The target is a helix-turn-helix protein from Alphaproteobacteria, and the binder is a nanobody.

Target sequence: MTPEQCRAGRALVDWSRERLADASKVSHRTIVDFERGARAPRAGTLEALRHALEDLGVVFLASGEVKDGGPGVRLKKEG

Starting nanobody: QVQLQESGGGLVQAGGSLRLSCAASGNLASLKTVGWYRQAPGKEREFVAAITRFGGSLYADSVKGRFTISRDNAKNTVYLQMNSLKPEDTAVYYCASNNGSYWGQGTQVTVSS

The two are predicted to dock like this:
């Protein structure tokens, strides 16, 4: 999960960083630093954030990956 | 602006059930996500459950399997069904949308042993 994907996931469920922090038990400061690219969090922290958003119904896609889901957006594939 | 009001709290014995209501003063369907939070005396407010307009729901580990969040847009209300209540569930319960700045009065839930 990239910083941009985290911001997009929060937008899909209309959650502030504070709400995601409450639900994931990841500190608000850690989410701020992650989303602005200032610090790479530990793998367990990323998993906690991703899990919270996935439980609310967000589907995360790897580059080129196709999954069934609702309306969304993605970047063109590089190359 | 949609305002949310909690109700349905009370005193219940351990193992009992309560259903909390979160009534919206405006169109509930305009809120993508509504959540329940709780705060016991001397403790930090903690997340309990959330439900999206799209059918997703998320629960804190401490309440999974015992609590159910549901949404009824026709009644402009979000519910928290609390079963198998324990004394550690004693708290003031708040419902809130995506905006973290506004917390209402809440509804008191007291679980006696």
């Amino acid at each position: 999960m990239t910083p941009e994907q985290c911001r997009a996931g929060r937008a899909l469920v209309d959650w502030s960083r504070e709400r995601l922090a409450d639900a994931s038990k990841v500190s608000h400061r850690t989410i701020v630093d992650f989303e602005r690219g200032a610090r790479a969090p530990r793998a367990g922290t990323l998993e906690a954030l991703r899990h919270a958003l996935e439980d609310l119904g967000v589907v995360f896609l790897a580059s080129g990956e196709v999954k069934d889901g609702g309306p969304g957006v993605r970047l063109k594939k590089e190359g | 602006q949609v305002q949310l009001q909690e109700s349905g709290g009370g005193l219940v014995q351990a193992g009992g059930s309560l259903r909390l209501s979160c009534a919206a003063s405006g169109n509930l369907a305009s809120l993508k996500t509504v959540g329940w939070y709780r705060q016991a005396p001397g403790k930090e407010r903690e997340f309990v459950a959330a439900i999206t307009r799209f059918g997703g729901s998320l629960y804190a580990d401490s309440v999974k399997g015992r609590f159910t969040i549901s949404r009824d847009n026709a009644k402009n209300t979000v519910y928290l069904q609390m079963n198998s209540l324990k004394p550690e569930d004693t708290a003031v319960y708040y419902c809130a949308s995506n905006n973290g700045s506004y917390w209402g009065q809440g509804t008191q839930v007291t679980v006696s042993s």

The site on the target combines helical residues V13, R19, D22, A23, D55 and L56 with loop residues D14, W15, S16 and G57. Numbering runs sequentially along each chain, without an antibody scheme.

At the start, the nanobody's first binding loop, CDR1, meets target V13, D14 and W15. CDR2 covers the hydrophobic patch of V13, W15 and L56, CDR3 hydrogen-bonds to D14 and R19, and the framework rests against W15, R19, D22 and A23.

Every structure and binding effect here is computed, not measured. Each mutant is built from the best nanobody so far, the baseline, and compared with it.

## Mutant 1

Problem: Does G56->N in CDR2 give stronger binding than the baseline?

Solution: No, predicted binding is about the same. The glycine only grazes target D55 and L56, while asparagine hydrogen-bonds to the L56 backbone and rests on L56 and G57. Binder K32 meanwhile loses target V13, which may offset the gain.

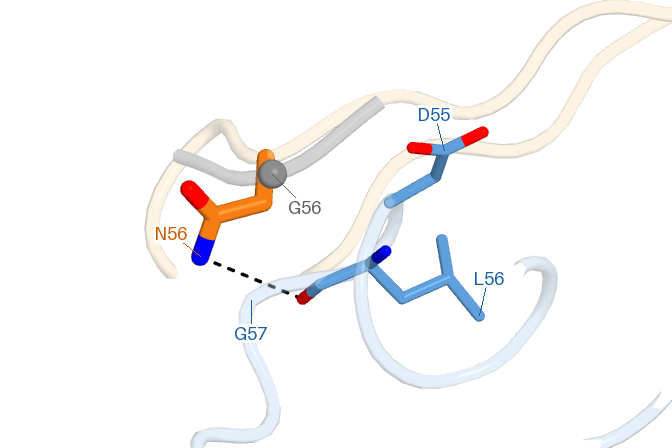
G56->N beside target D55, L56 and G57, with the old side chain gray, the new one orange and target residues blue. The close-ups each come from a single predicted structure, whose polar contacts are dashed; some don't hold up in repeat predictions, and the text doesn't count them.

## Mutant 2

Problem: What's the verdict on G56->N and L58->A in CDR2, with N98->G in CDR3?

Solution: Very favourable: predicted binding improves greatly, and this becomes the baseline. Alanine 58 gives up leucine's contacts with target W15 and A52 but keeps D55 and L56, while binder A50 shifts from target W15 to L56. Glycine 98 trades asparagine's hydrogen bonds with target D14 for a backbone-to-backbone bond with S16. Smaller residues may let the loops settle closer, though no single mutation can be credited.

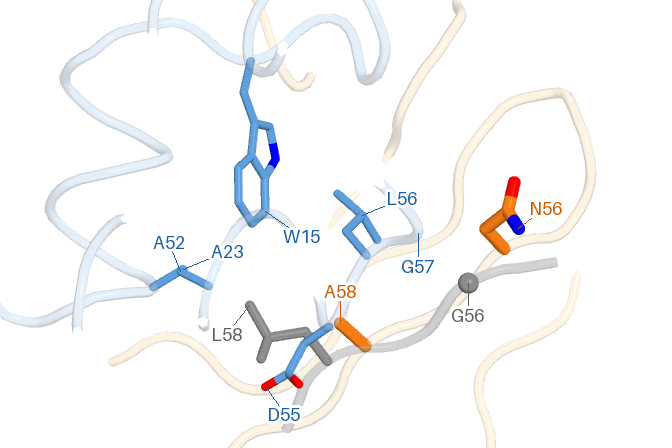
L58->A and G56->N among target W15, A52, D55, L56 and G57.

## Mutant 3

Problem: Will S57->T in CDR2, with G98->D and S101->D in CDR3, let the binder engage more strongly?

Solution: No, less strongly in the model. Aspartate 98 lies against target D14 and W15 and lacks glycine's backbone bond to S16. That loss, or placing two acids together, may be the cost. Position 57 still only brushes the target, and 101 makes no lasting contact.

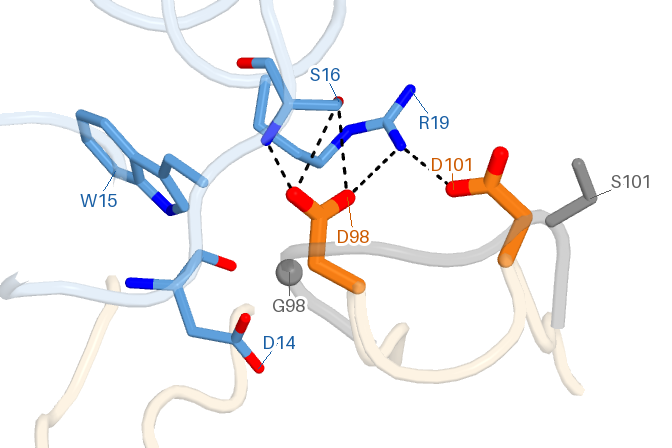
G98->D and S101->D with target D14, W15, S16 and R19.

## Mutant 4

Problem: Does A96->L, at the base of CDR3, strengthen binding?

Solution: No, computed binding roughly matches the baseline, and alanine stays. Leucine's longer side chain packs against target R19, which alanine hardly reaches. However, binder R45 loses its salt bridge to target D22 and CDR2 loses some hydrophobic contact, perhaps cancelling the benefit.

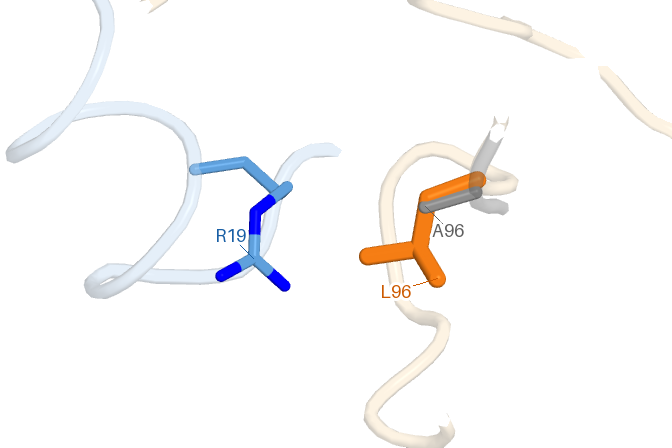
A96->L next to target R19.

## Mutant 5

Problem: What's the verdict on T33->S in CDR1?

Solution: Unfavourable, with far weaker predicted binding. Threonine hydrogen-bonds to the backbone of target V13. Serine keeps the hydroxyl, yet the mutant cannot be placed reliably on the target. Threonine's methyl group may help orient that bond, but there are no trustworthy new contacts to check.

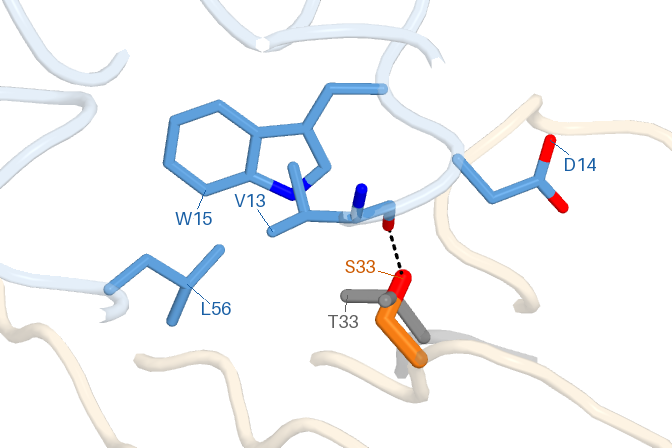
T33->S with target V13, D14, W15 and L56.

## Mutant 6

Problem: Will G98->F in CDR3 let the binder grip more strongly?

Solution: No, the predicted grip is far weaker. Phenylalanine presses against target D14, W15 and S16, but the backbone bond to S16 disappears, as does binder A50's contact with target L56. The ring probably keeps the two backbones apart.

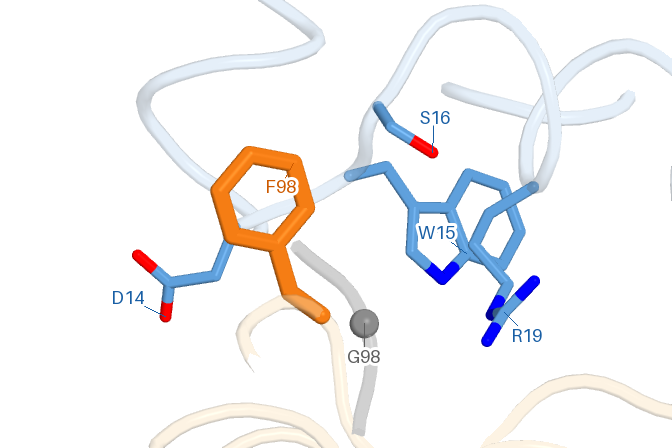
G98->F with target D14, W15, S16 and R19.

## Mutant 7

Problem: Does S57->I in CDR2 bring stronger binding?

Solution: No, modelled binding is essentially level, so serine stays. Both residues merely skim target D55 and L56, which suggests that the added hydrophobic surface finds little to bury itself against.

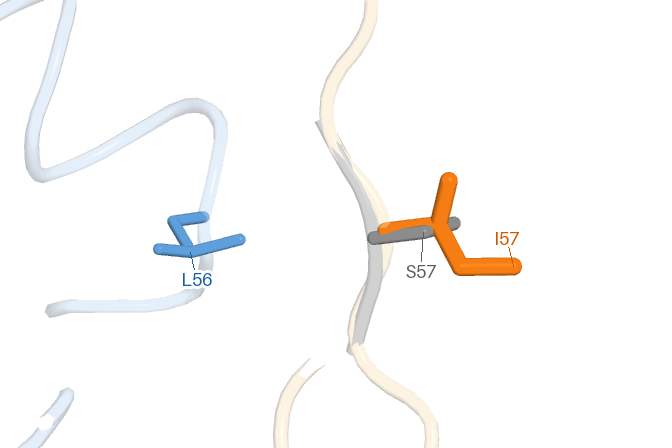
S57->I near target L56.

## Mutant 8

Problem: What's the verdict on T33->R, T52->L and G98->E, one in each binding loop?

Solution: Unfavourable: expected binding falls sharply. In the baseline, binder T33 and G98 bond to the target backbone, and T52 sits against target V13 and L56. Larger residues may crowd these spots, but with no dependable model of the complex, the cause stays uncertain.

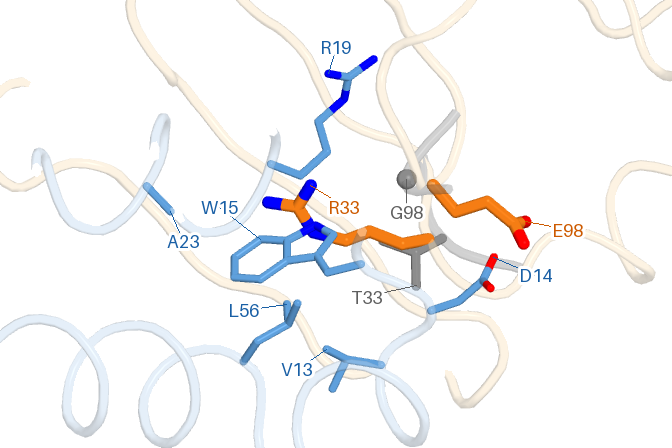
T33->R and G98->E laid onto the baseline's pose, near target V13, D14, W15 and R19.

## Mutant 9

Problem: Will T52->S and R53->S in CDR2, with G98->N in CDR3, make the binder engage more strongly?

Solution: No, less strongly by prediction. Serine 52 loses target V13 and scarcely reaches L56. The restored asparagine 98 bonds to the backbone of target D14 instead of S16, and binder R45 loses its salt bridge. Position 53 has no stable contact either way, making 52 and 98 the likelier causes.

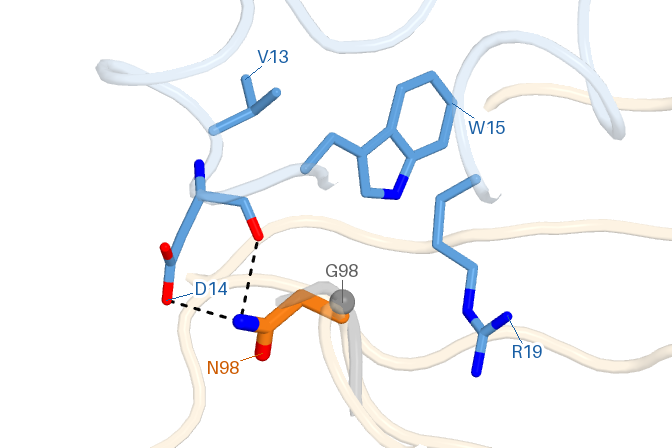
G98->N with target V13, D14, W15 and R19.

## Mutant 10

Problem: Does T52->N in CDR2 give stronger binding than the baseline?

Solution: No, predicted binding weakens. Asparagine keeps contact with target L56 and adds a hydrogen bond to its backbone, but lets go of V13. A polar amide seems to suit this hydrophobic patch less well than compact, branched threonine.

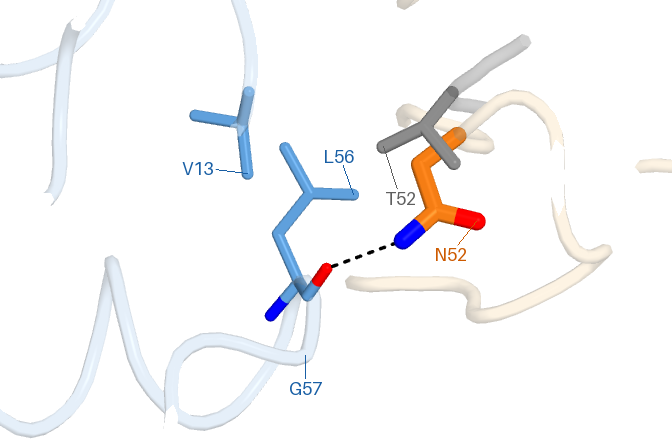
T52->N beside target V13, L56 and G57.

## Mutant 11

Problem: What's the verdict on T52->M and S57->R in CDR2, with N99->H in CDR3?

Solution: Unfavourable, with much weaker computed binding. Methionine 52 still touches target V13 and L56, and position 57 stays peripheral. Histidine 99 keeps a hydrogen bond to target D14 but loses asparagine's backbone-to-backbone bond with it. Binder R45's salt bridge also goes. These losses may matter, though the mutations' shares cannot be separated.

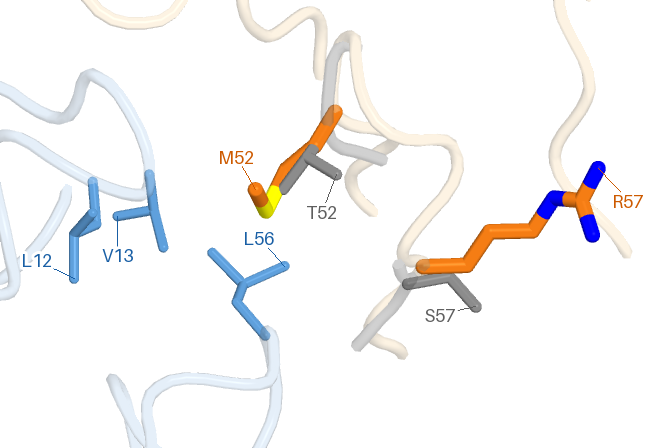
T52->M and S57->R with target L12, V13 and L56.

## Mutant 12

Problem: Will T33->H in CDR1, with S97->P and G98->P in CDR3, let the binder hold on more strongly?

Solution: No, far less strongly in the prediction, which finds no convincing bound arrangement. The original residues hydrogen-bond to target V13, R19 and S16, respectively. Proline restricts the backbone and lacks an amide hydrogen, so it may disrupt CDR3, while replacing T33 could be damaging in itself.

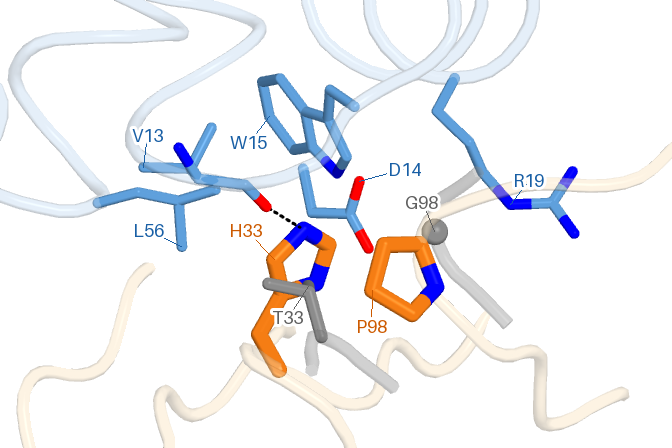
T33->H and G98->P with target V13, D14, W15 and R19.

## Mutant 13

Problem: Does G100->R in CDR3 bring about stronger binding?

Solution: No, modelled binding weakens. The backbone hydrogen bond to target R19 survives, but binder A50 loses target L56 and binder T52 loses V13. A side chain here may alter the loop enough to shift how CDR2 sits.

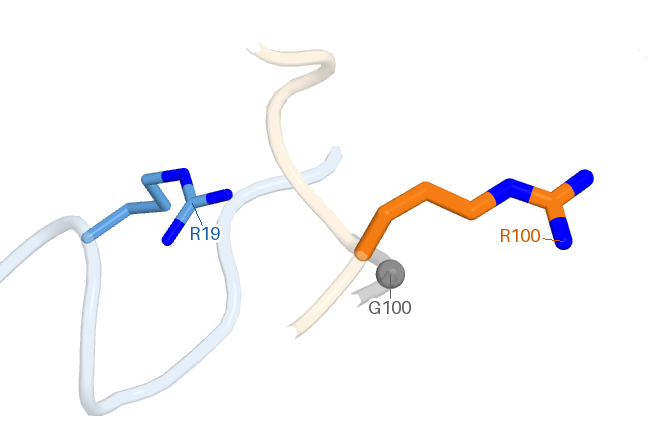
G100->R near target R19.

## Mutant 14

Problem: What's the verdict on T52->Y in CDR2?

Solution: Unfavourable, with a large predicted loss of binding. Tyrosine keeps target V13 but loses L56. Binder A58 also parts from target D55, and binder G98 loses its bond to target S16, suggesting that the bulky ring displaces the nanobody.

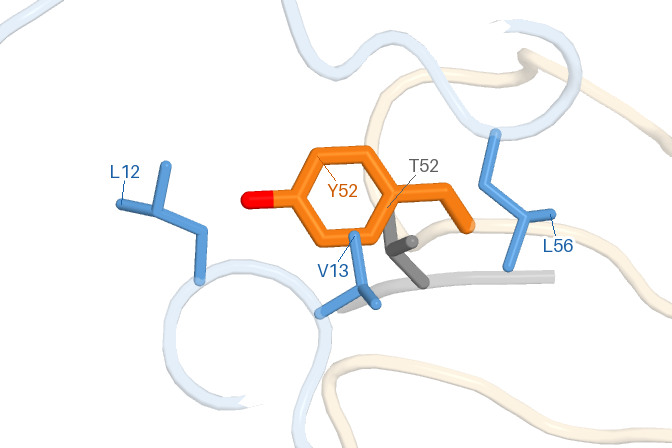
T52->Y beside target L12, V13 and L56.

## Mutant 15

Problem: Will G100->S in CDR3 let the binder engage more strongly?

Solution: No, it is expected to bind less strongly. As with arginine, the backbone bond to target R19 remains while binder A50 and T52 lose hydrophobic contacts. Since serine is small and neutral, the loss of glycine's backbone freedom explains both mutants better than charge does.

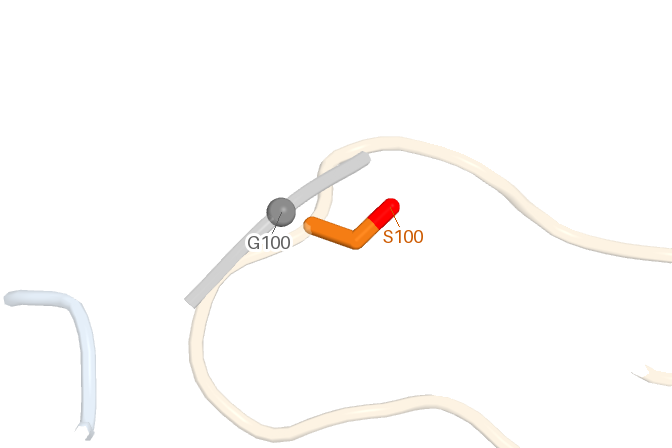
G100->S, with no target residue close enough to be drawn.

## Mutant 16

Problem: Does S101->D in CDR3 give stronger binding than the baseline?

Solution: Yes, stronger binding is predicted, and this becomes the baseline. Neither residue touches the target consistently, so contacts do not explain the gain. Longer-range attraction to target R19 is one possibility. In mutant 3, the accompanying mutations apparently masked the benefit.

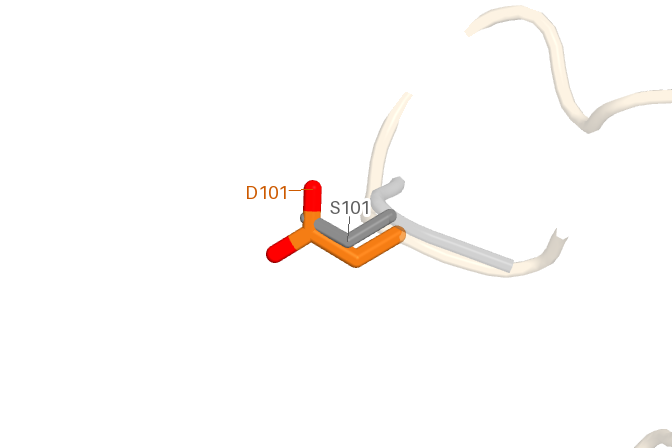
S101->D, with no target residue near enough to appear.

## Mutant 17

Problem: What's the verdict on K32->N in CDR1?

Solution: Unfavourable, with weaker predicted binding. Lysine rests on target D14, and asparagine adds contact with V13 and a hydrogen bond to the L12 backbone. Yet binder R45 and K64 lose their salt bridges to target D22 and D55, which may outweigh the local gains.

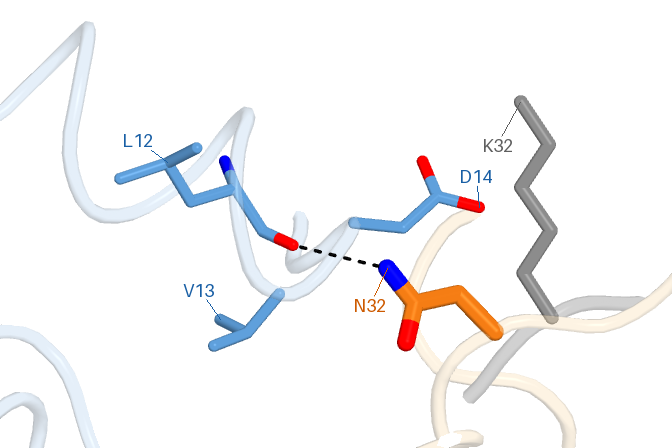
K32->N beside target L12, V13 and D14.

## Mutant 18

Problem: Will K32->H in CDR1, with G98->E and N99->L in CDR3, make the binder engage more strongly?

Solution: No, much less strongly in the model. Histidine 32 hardly reaches target D14. Glutamate 98 gains a salt bridge to target R19, and binder T33 gains bonds to target D14, but positions 98 and 99 lose their backbone pairing with target S16 and D14. The new bonds seem a poor substitute.

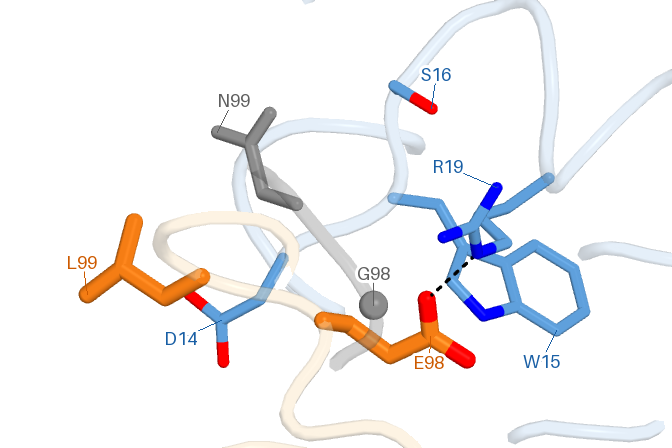
G98->E and N99->L with target D14, W15, S16 and R19.

## The resulting design

The best design is mutant 16, which carries G56->N, L58->A, N98->G and S101->D. It is predicted to bind far better than the starting nanobody, with moderate confidence in the modelled interface.

Final sequence: QVQLQESGGGLVQAGGSLRLSCAASGNLASLKTVGWYRQAPGKEREFVAAITRFGNSAYADSVKGRFTISRDNAKNTVYLQMNSLKPEDTAVYYCASGNGDYWGQGTQVTVSS

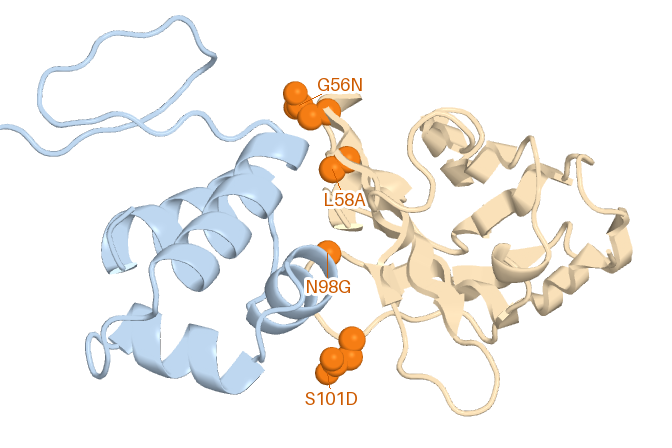
The final complex, with the target pale blue, the binder pale orange and side chains that differ from the start as orange spheres.

The predictions favour a binder whose CDR3 backbone pairs with the target's loop, through binder G98 to target S16 and binder N99 to target D14. They prefer glycine at 98 and 100, and aspartate at 101 despite its lack of steady contact. In CDR1, they favour lysine at 32 and threonine at 33, where even serine is very costly.

Over the target's V13, W15 and L56 patch, the favoured binder places compact A50, T52 and A58 alongside aromatic F47. Its framework residues Y37 and W103 lie against target R19, while its R45 and K64 pair with target D22 and D55.

Binder positions 56, 57 and 96 tolerate the single mutations tried, without predicted gain. The predictions argue against replacing either threonine, adding side chains at 98 or 100, and gaining local contacts at the expense of the backbone pairing.